Substitutions in a nanobody designed against a CopG-like protein

The starting design was a 115-residue nanobody with no well-defined position on its target, a CopG-like ribbon-helix-helix domain-containing protein from an unclassified Microcoleus. All structures and binding effects described here were computed, not measured.

Target sequence: MYASKQAMPSKKPVITIRVNPEEYEVLQEWADSEFRSVPSLVLAFVRKTLLERKQQHPDYRTQQPKSK

Starting nanobody: EVQLVESGGGLVQAGESLRLSCAASGSVFGIQIIGWYRQPPGKQREGVAAIRGDGETVYAESVKGRFAISKANAKNTVYLQMNSLRPEDTAVYYCKVFQNFQAYWGQGTQVTVSS

A model of the two together, with the target as the first chain:
Amino acid sequence: MYASKQAMPSKKPVITIRVNPEEYEVLQEWADSEFRSVPSLVLAFVRKTLLERKQQHPDYRTQQPKSK
Amino acid sequence: EVQLVESGGGLVQAGESLRLSCAASGSVFGIQIIGWYRQPPGKQREGVAAIRGDGETVYAESVKGRFAISKANAKNTVYLQMNSLRPEDTAVYYCKVFQNFQAYWGQGTQVTVSS
Repeated sequence: MYASKQAMPSKKPVITIRVNPEEYEVLQEWADSEFRSVPSLVLAFVRKTLLERKQQHPDYRTQQPKSK
Repeated sequence: EVQLVESGGGLVQAGESLRLSCAASGSVFGIQIIGWYRQPPGKQREGVAAIRGDGETVYAESVKGRFAISKANAKNTVYLQMNSLRPEDTAVYYCKVFQNFQAYWGQGTQVTVSS
């Protein structure tokens, strides 16, 4: 019997992270300064980083080192 | 070691405008967020408007369309233009800077809106 892939539920995947207390205090103050929750702030960091990487490598197959 | 000085508060009639200024001095490079908060009489301090390092702005719902935040980077100054003022806008207004993972607060300026 061949194994089949399990159909995923409609819910979005969840990421759980553990941070140091000092890091959490910084995240709270940062989130407060942007009028948003800590989870919302962290998600914005993730999305920005992924976007920046995509823009740096919009077509991976053609990047060449610059000479001069 | 950022110092903040607010100015422009005062007493006005409902429907009038005021412009608050927040001048930042000291080590002001790399400010990530500058914002305005207010504390109405007998209530908790609440966010009013903020501007991020990338230039995006955020506003409390109660002030959208009436208040505008702007930043003059060459002067290290942030402005809050407050139009169509209402008695419920009466509060002490505080400037806040978030920089290098620390918050710096001004001493506050009183805004009083009479009906």

Residues are numbered sequentially along each chain, not by an antibody scheme. Each trial made substitutions in the template, the best nanobody so far, within its binding loops CDR1, CDR2 and CDR3.

Trial 1 changed Ile33 to Arg in CDR1 and Phe98 to Met in CDR3, and predicted affinity fell. One loop gained a positive charge and the other lost an aromatic ring, but neither design could be placed reliably enough for contacts to explain the result.

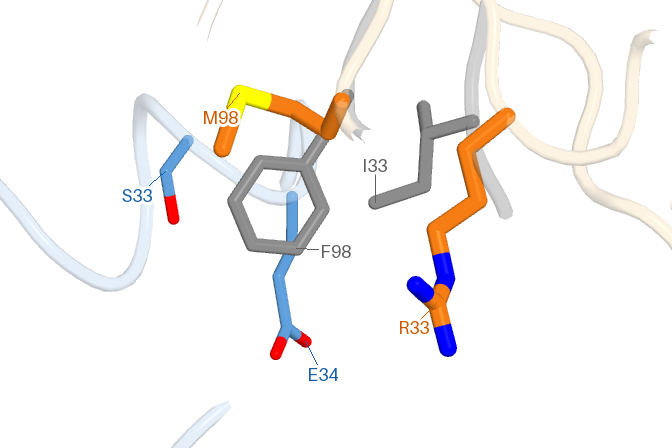
Ile33 to Arg and Phe98 to Met near target Ser33 and Glu34, with the old binder overlaid on the new pose, old side chains gray, new ones orange and target residues blue. These views use one predicted model apiece and draw its polar contacts as dashes; the description keeps to bonds found in a majority of the models.

Trial 2 combined Arg52 to Ile and Val58 to Pro in CDR2 with Phe101 to Gly in CDR3, and was predicted to diminish binding. It removed a charge, restricted the backbone and deleted a ring. The binding position remained uncertain.

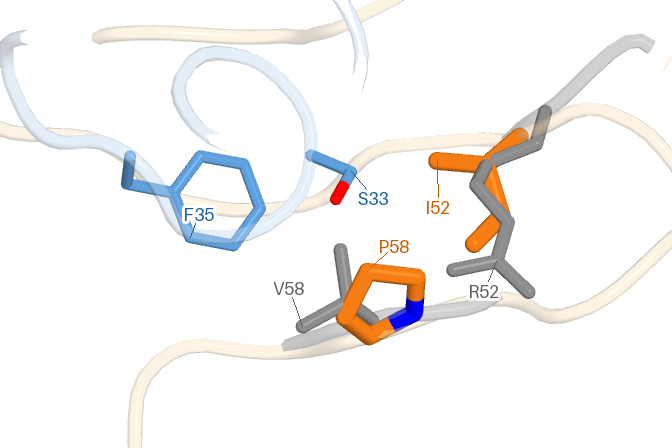
Arg52 to Ile and Val58 to Pro, overlaid near target Ser33 and Phe35.

In trial 3, Ile33 to Trp, Phe98 to Met and Phe101 to Val decreased predicted affinity. Shifting aromatic bulk from CDR3 to CDR1 produced no dependable interface.

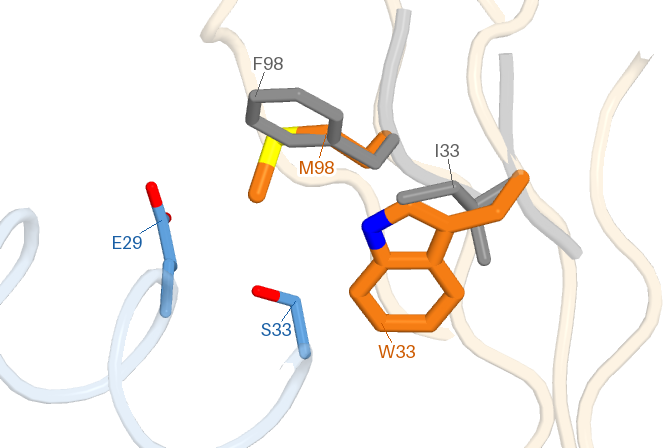
Ile33 to Trp and Phe98 to Met, overlaid near target Glu29 and Ser33.

Trial 4, Arg52 to Lys with Phe101 to Val, was predicted to destabilize the complex. Lysine kept the charge while offering fewer hydrogen-bond donors, but no trustworthy contacts showed whether that mattered.

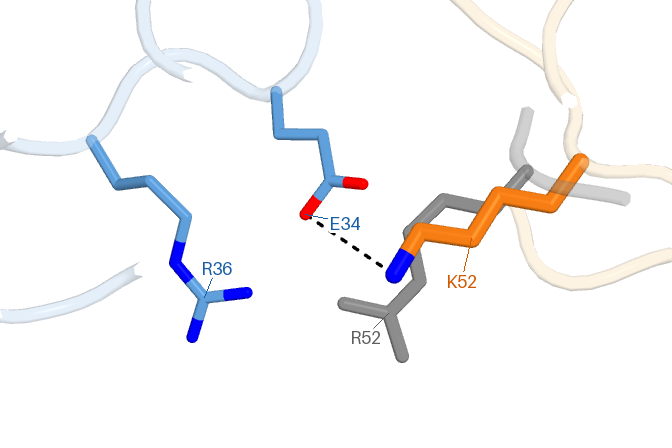
Arg52 to Lys near target Glu34 and Arg36.

Trial 5 paired Val58 to Trp with Phe98 to Leu, and predicted affinity fell. With a ring added to CDR2 and one taken from CDR3, the nanobody still had no settled position.

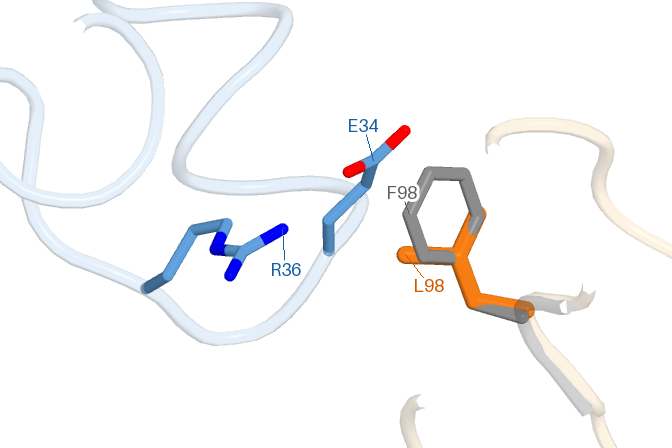
Phe98 to Leu, overlaid near target Glu34 and Arg36.

Trial 6 introduced Ile33 to Gln, Arg52 to Asp and, in CDR3, Ala103 to Thr, which together were predicted to diminish binding. Added polarity and a reversed charge left the placement unresolved, and the starting design remained the template.

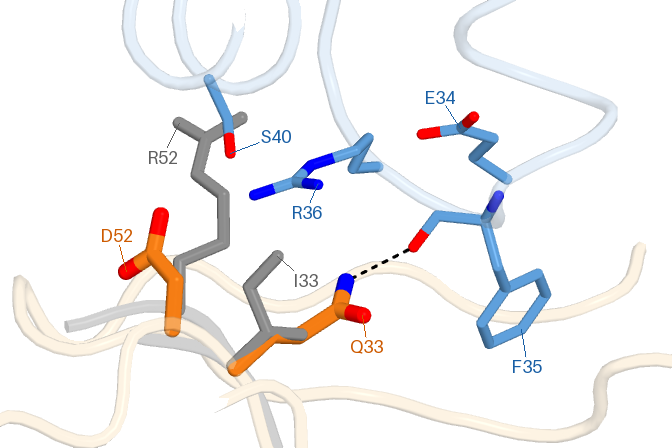
Ile33 to Gln and Arg52 to Asp, overlaid near target Glu34, Phe35, Arg36 and Ser40.

Trial 7 changed Gln32 to Leu and Ile33 to Val, both in CDR1, and predicted affinity rose. The nanobody now took up a defined position, with its Val33 against target Ser33 and Glu34 at the end of a helix. Its Leu32 made no consistent contact. Valine, one carbon smaller than isoleucine, may have fitted the helix better, although either substitution could have been responsible. This design became the template.

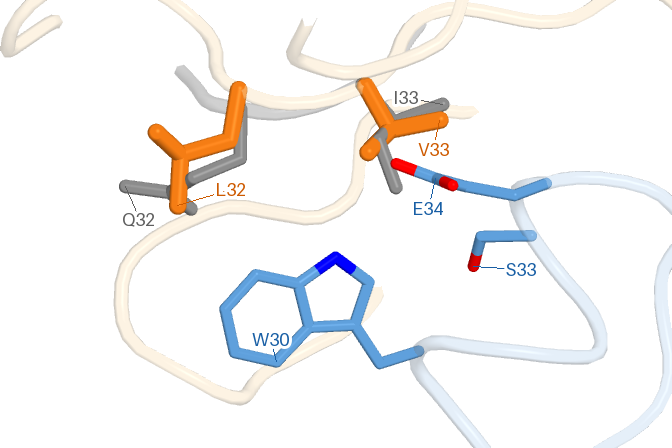
Gln32 to Leu and Ile33 to Val near target Trp30, Ser33 and Glu34.

In trial 8, Val33 to Leu, Gly53 to Gln in CDR2 and Phe101 to Ile sharply decreased predicted affinity. In the template, Val33 had rested on the target helix, the Gly53 backbone had hydrogen-bonded to target Glu34, and Phe101 had lain against target Val26 and Trp30. The variant could no longer be placed reliably, perhaps because so much of the helix-facing surface was reshaped at once.

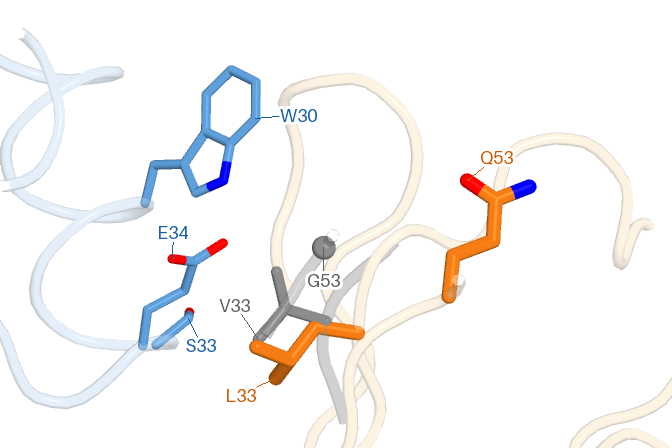
Val33 to Leu and Gly53 to Gln near target Trp30, Ser33 and Glu34.

Trial 9 made the substitutions Arg52 to Ser, Gly53 to Ala and Val58 to Gln, and was predicted to destabilize the complex severely. The template's Arg52 had hydrogen-bonded to the backbone of target Glu34 and Phe35 and lain along Glu34 and Arg36, despite the latter's like charge. Its Val58 had touched target Phe35. The defined placement disappeared, plausibly because serine lacked arginine's reach and glutamine was a more polar partner for the ring.

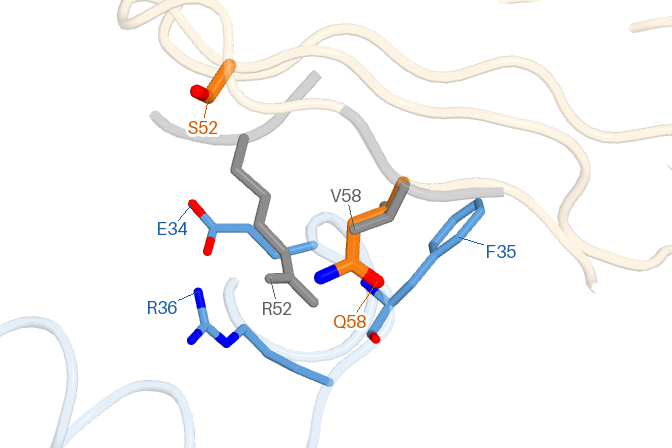
Arg52 to Ser and Val58 to Gln, overlaid on the template's pose near target Glu34, Phe35 and Arg36.

Trial 10 joined Gly53 to Arg with Lys96 to Ile and Phe98 to Ile in CDR3, and predicted affinity fell steeply. The binder's Lys96 had formed a salt bridge with target Glu29 and a hydrogen bond with target Ser33, while its Phe98 had covered target Glu29, Trp30 and Ser33. Isoleucine supplied neither a charge nor a flat ring, which may explain why the variant had no clear binding position.

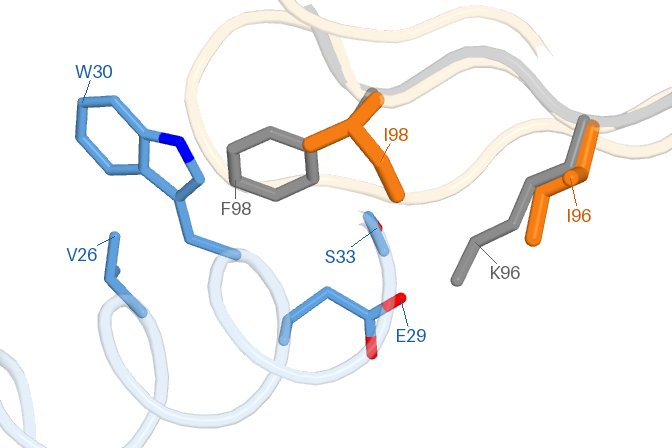
Lys96 to Ile and Phe98 to Ile, overlaid on the template's pose near target Val26, Glu29, Trp30 and Ser33.

Trial 11 combined Val33 to Ser and Ile34 to Val in CDR1 with Gln102 to Arg in CDR3, and was predicted to boost binding. Where valine had simply pressed against the helix, the binder's Ser33 hydrogen-bonded to the target's Ser33. Binder positions 34 and 102 had no consistent contact before or after. Elsewhere, the binder's Lys96 lost its salt bridge and hydrogen bond, and its Ala103 lost contact with target Glu29. A small hydroxyl side chain may have suited this polar patch enough to offset those losses, though indirect effects of the other substitutions were also possible. All three passed into the template.

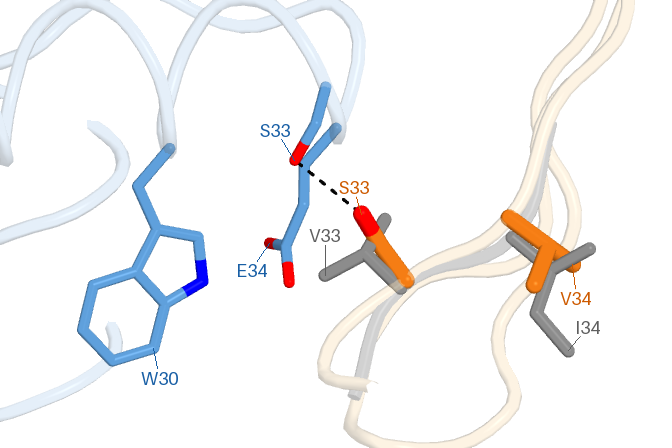
Val33 to Ser and Ile34 to Val near target Trp30, Ser33 and Glu34.

With Leu32 to Ile, Ser33 to Val and Gly53 to Pro in trial 12, predicted affinity decreased. The template's Leu32 had by now come to touch target Trp30, and isoleucine did not keep that contact. Valine traded the serine hydrogen bond for packing. Proline, which has no backbone NH, rested on target Glu34 without the hydrogen bond glycine had made. The binder's earlier Lys96 and Ala103 contacts returned, so recovering a salt bridge was not enough to compensate.

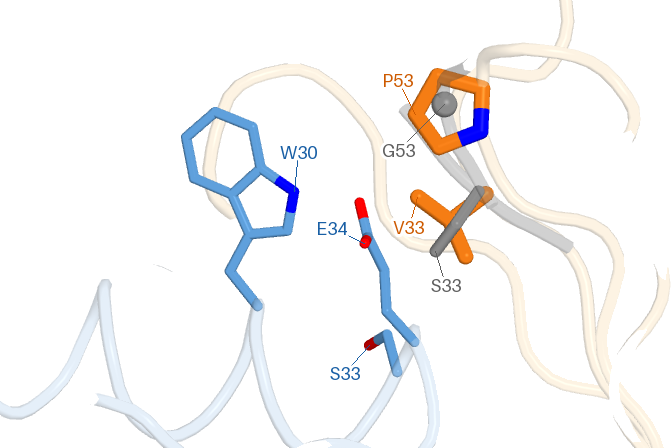
Ser33 to Val and Gly53 to Pro near target Trp30, Ser33 and Glu34.

Trial 13 changed Val28 to Thr, Leu32 to Ala and Gly53 to His, and predicted affinity increased. His53 kept the backbone hydrogen bond to target Glu34, added another through its side chain, and nestled against target Trp30, Glu34 and Phe45. Ala32 still reached target Trp30, while CDR1 position 28 had no consistent contact in either form. The binder's Ser33 also gained contact with target Glu34, and its Lys96 with target Ser33. Histidine, both aromatic and polar, plausibly suited a site that mixed rings with a carboxylate, although its effect was not isolated. The variant became the template.

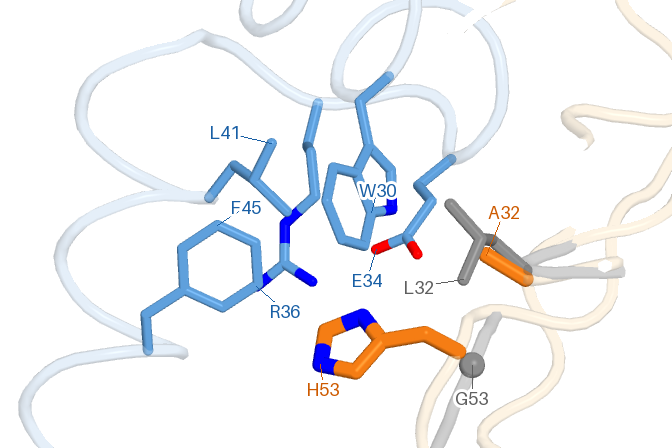
Gly53 to His and Leu32 to Ala near target Trp30, Glu34, Arg36, Leu41 and Phe45.

Trial 14, Ala50 to Leu with Val58 to Pro in CDR2, was predicted to diminish binding greatly. Both original residues had leaned on target Phe35, in the loop after the helix. Leucine touched target Glu34 as well, but proline only grazed Phe35, and the binder's framework residue Tyr37 lost its hydrogen bond to the backbone of target Asp32. Crowding by leucine, poorer coverage by proline, or both may have disturbed the fit around the ring.

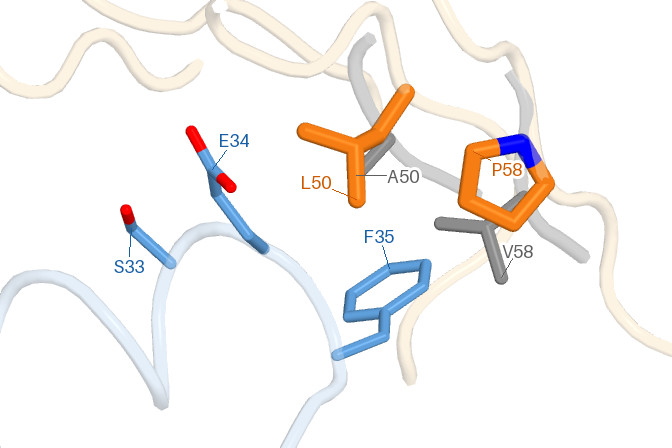
Ala50 to Leu and Val58 to Pro near target Ser33, Glu34 and Phe35.

Trial 15 brought together Ala50 to Trp, Arg52 to Ala and His53 to Ser, and predicted affinity fell sharply. It put a bulky ring where alanine had met target Phe35, removed the arginine that bonded to the target backbone, and took away the histidine lying against target Trp30 and Phe45. No dependable placement survived, and any of these changes could have contributed.

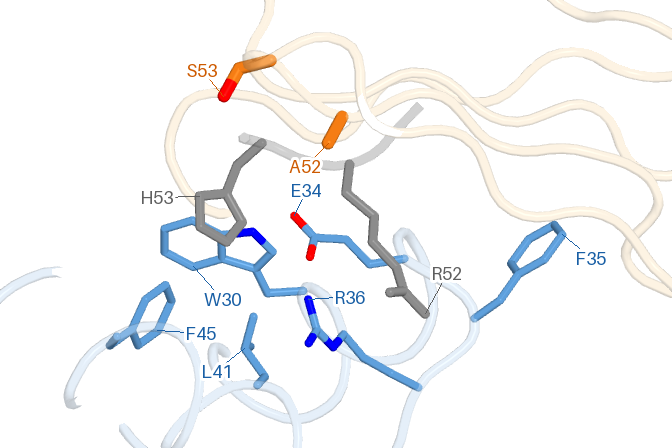
Arg52 to Ala and His53 to Ser, overlaid on the template's pose near target Trp30, Glu34, Phe35, Arg36 and Phe45.

In trial 16, Ser33 to Gly and Ala50 to Val were predicted to destabilize the complex. Glycine gave up the hydrogen bond to target Ser33 and the contact with target Glu34, and the binder's Lys96 no longer touched target Ser33. Valine reached target Glu34 as well as Phe35, but, as with leucine, broader contact at position 50 came without an overall gain.

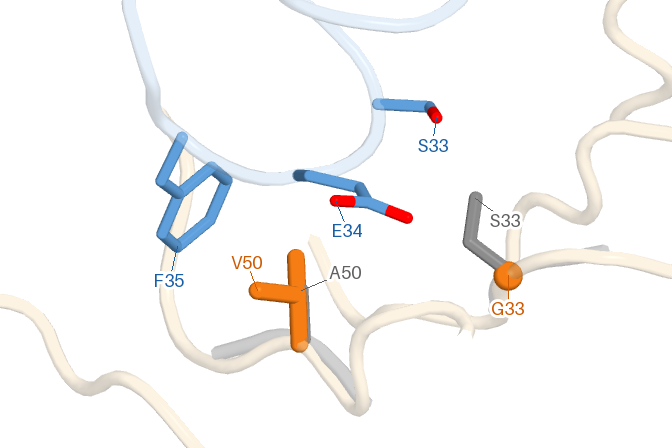
Ser33 to Gly and Ala50 to Val near target Ser33, Glu34 and Phe35.

The best design overall came from trial 13. Relative to the start, it carried Val28 to Thr, Gln32 to Ala, Ile33 to Ser, Ile34 to Val, Gly53 to His and Gln102 to Arg. Its predicted binding was far better than the starting design's, although the modelled interface was only moderately certain.

Final nanobody: EVQLVESGGGLVQAGESLRLSCAASGSTFGIASVGWYRQPPGKQREGVAAIRHDGETVYAESVKGRFAISKANAKNTVYLQMNSLRPEDTAVYYCKVFQNFRAYWGQGTQVTVSS

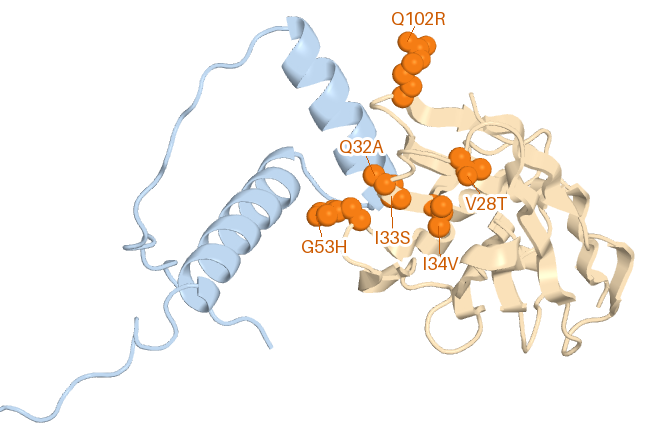
The final complex, with the target pale blue, the binder pale orange and side chains that differ from the start as orange spheres.

The predictions favored a binder that covered the target helix from Val26 to Glu34 and the adjoining loop at Phe35 and Arg36. Facing the helix, they favored a small hydrogen-bonding serine at binder position 33 and a polar ring, histidine, at 53. Alanine at 32 sufficed to touch target Trp30, while the binder's Lys96, Phe98 and Phe101 covered more of the helix. Facing the loop, they favored arginine at 52 for bonds to the target backbone, and compact nonpolar residues at 50 and 58, which joined the binder's Tyr37 around target Phe35.

The changes to avoid, by these predictions, were bulk or glycine at binder position 33, enlargement at 50, proline at 53 or 58, and loss of Arg52 or either CDR3 phenylalanine. The salt bridge to target Glu29 appeared dispensable. Because every trial combined substitutions, each of these preferences was inferred from groups of changes rather than established for a single residue.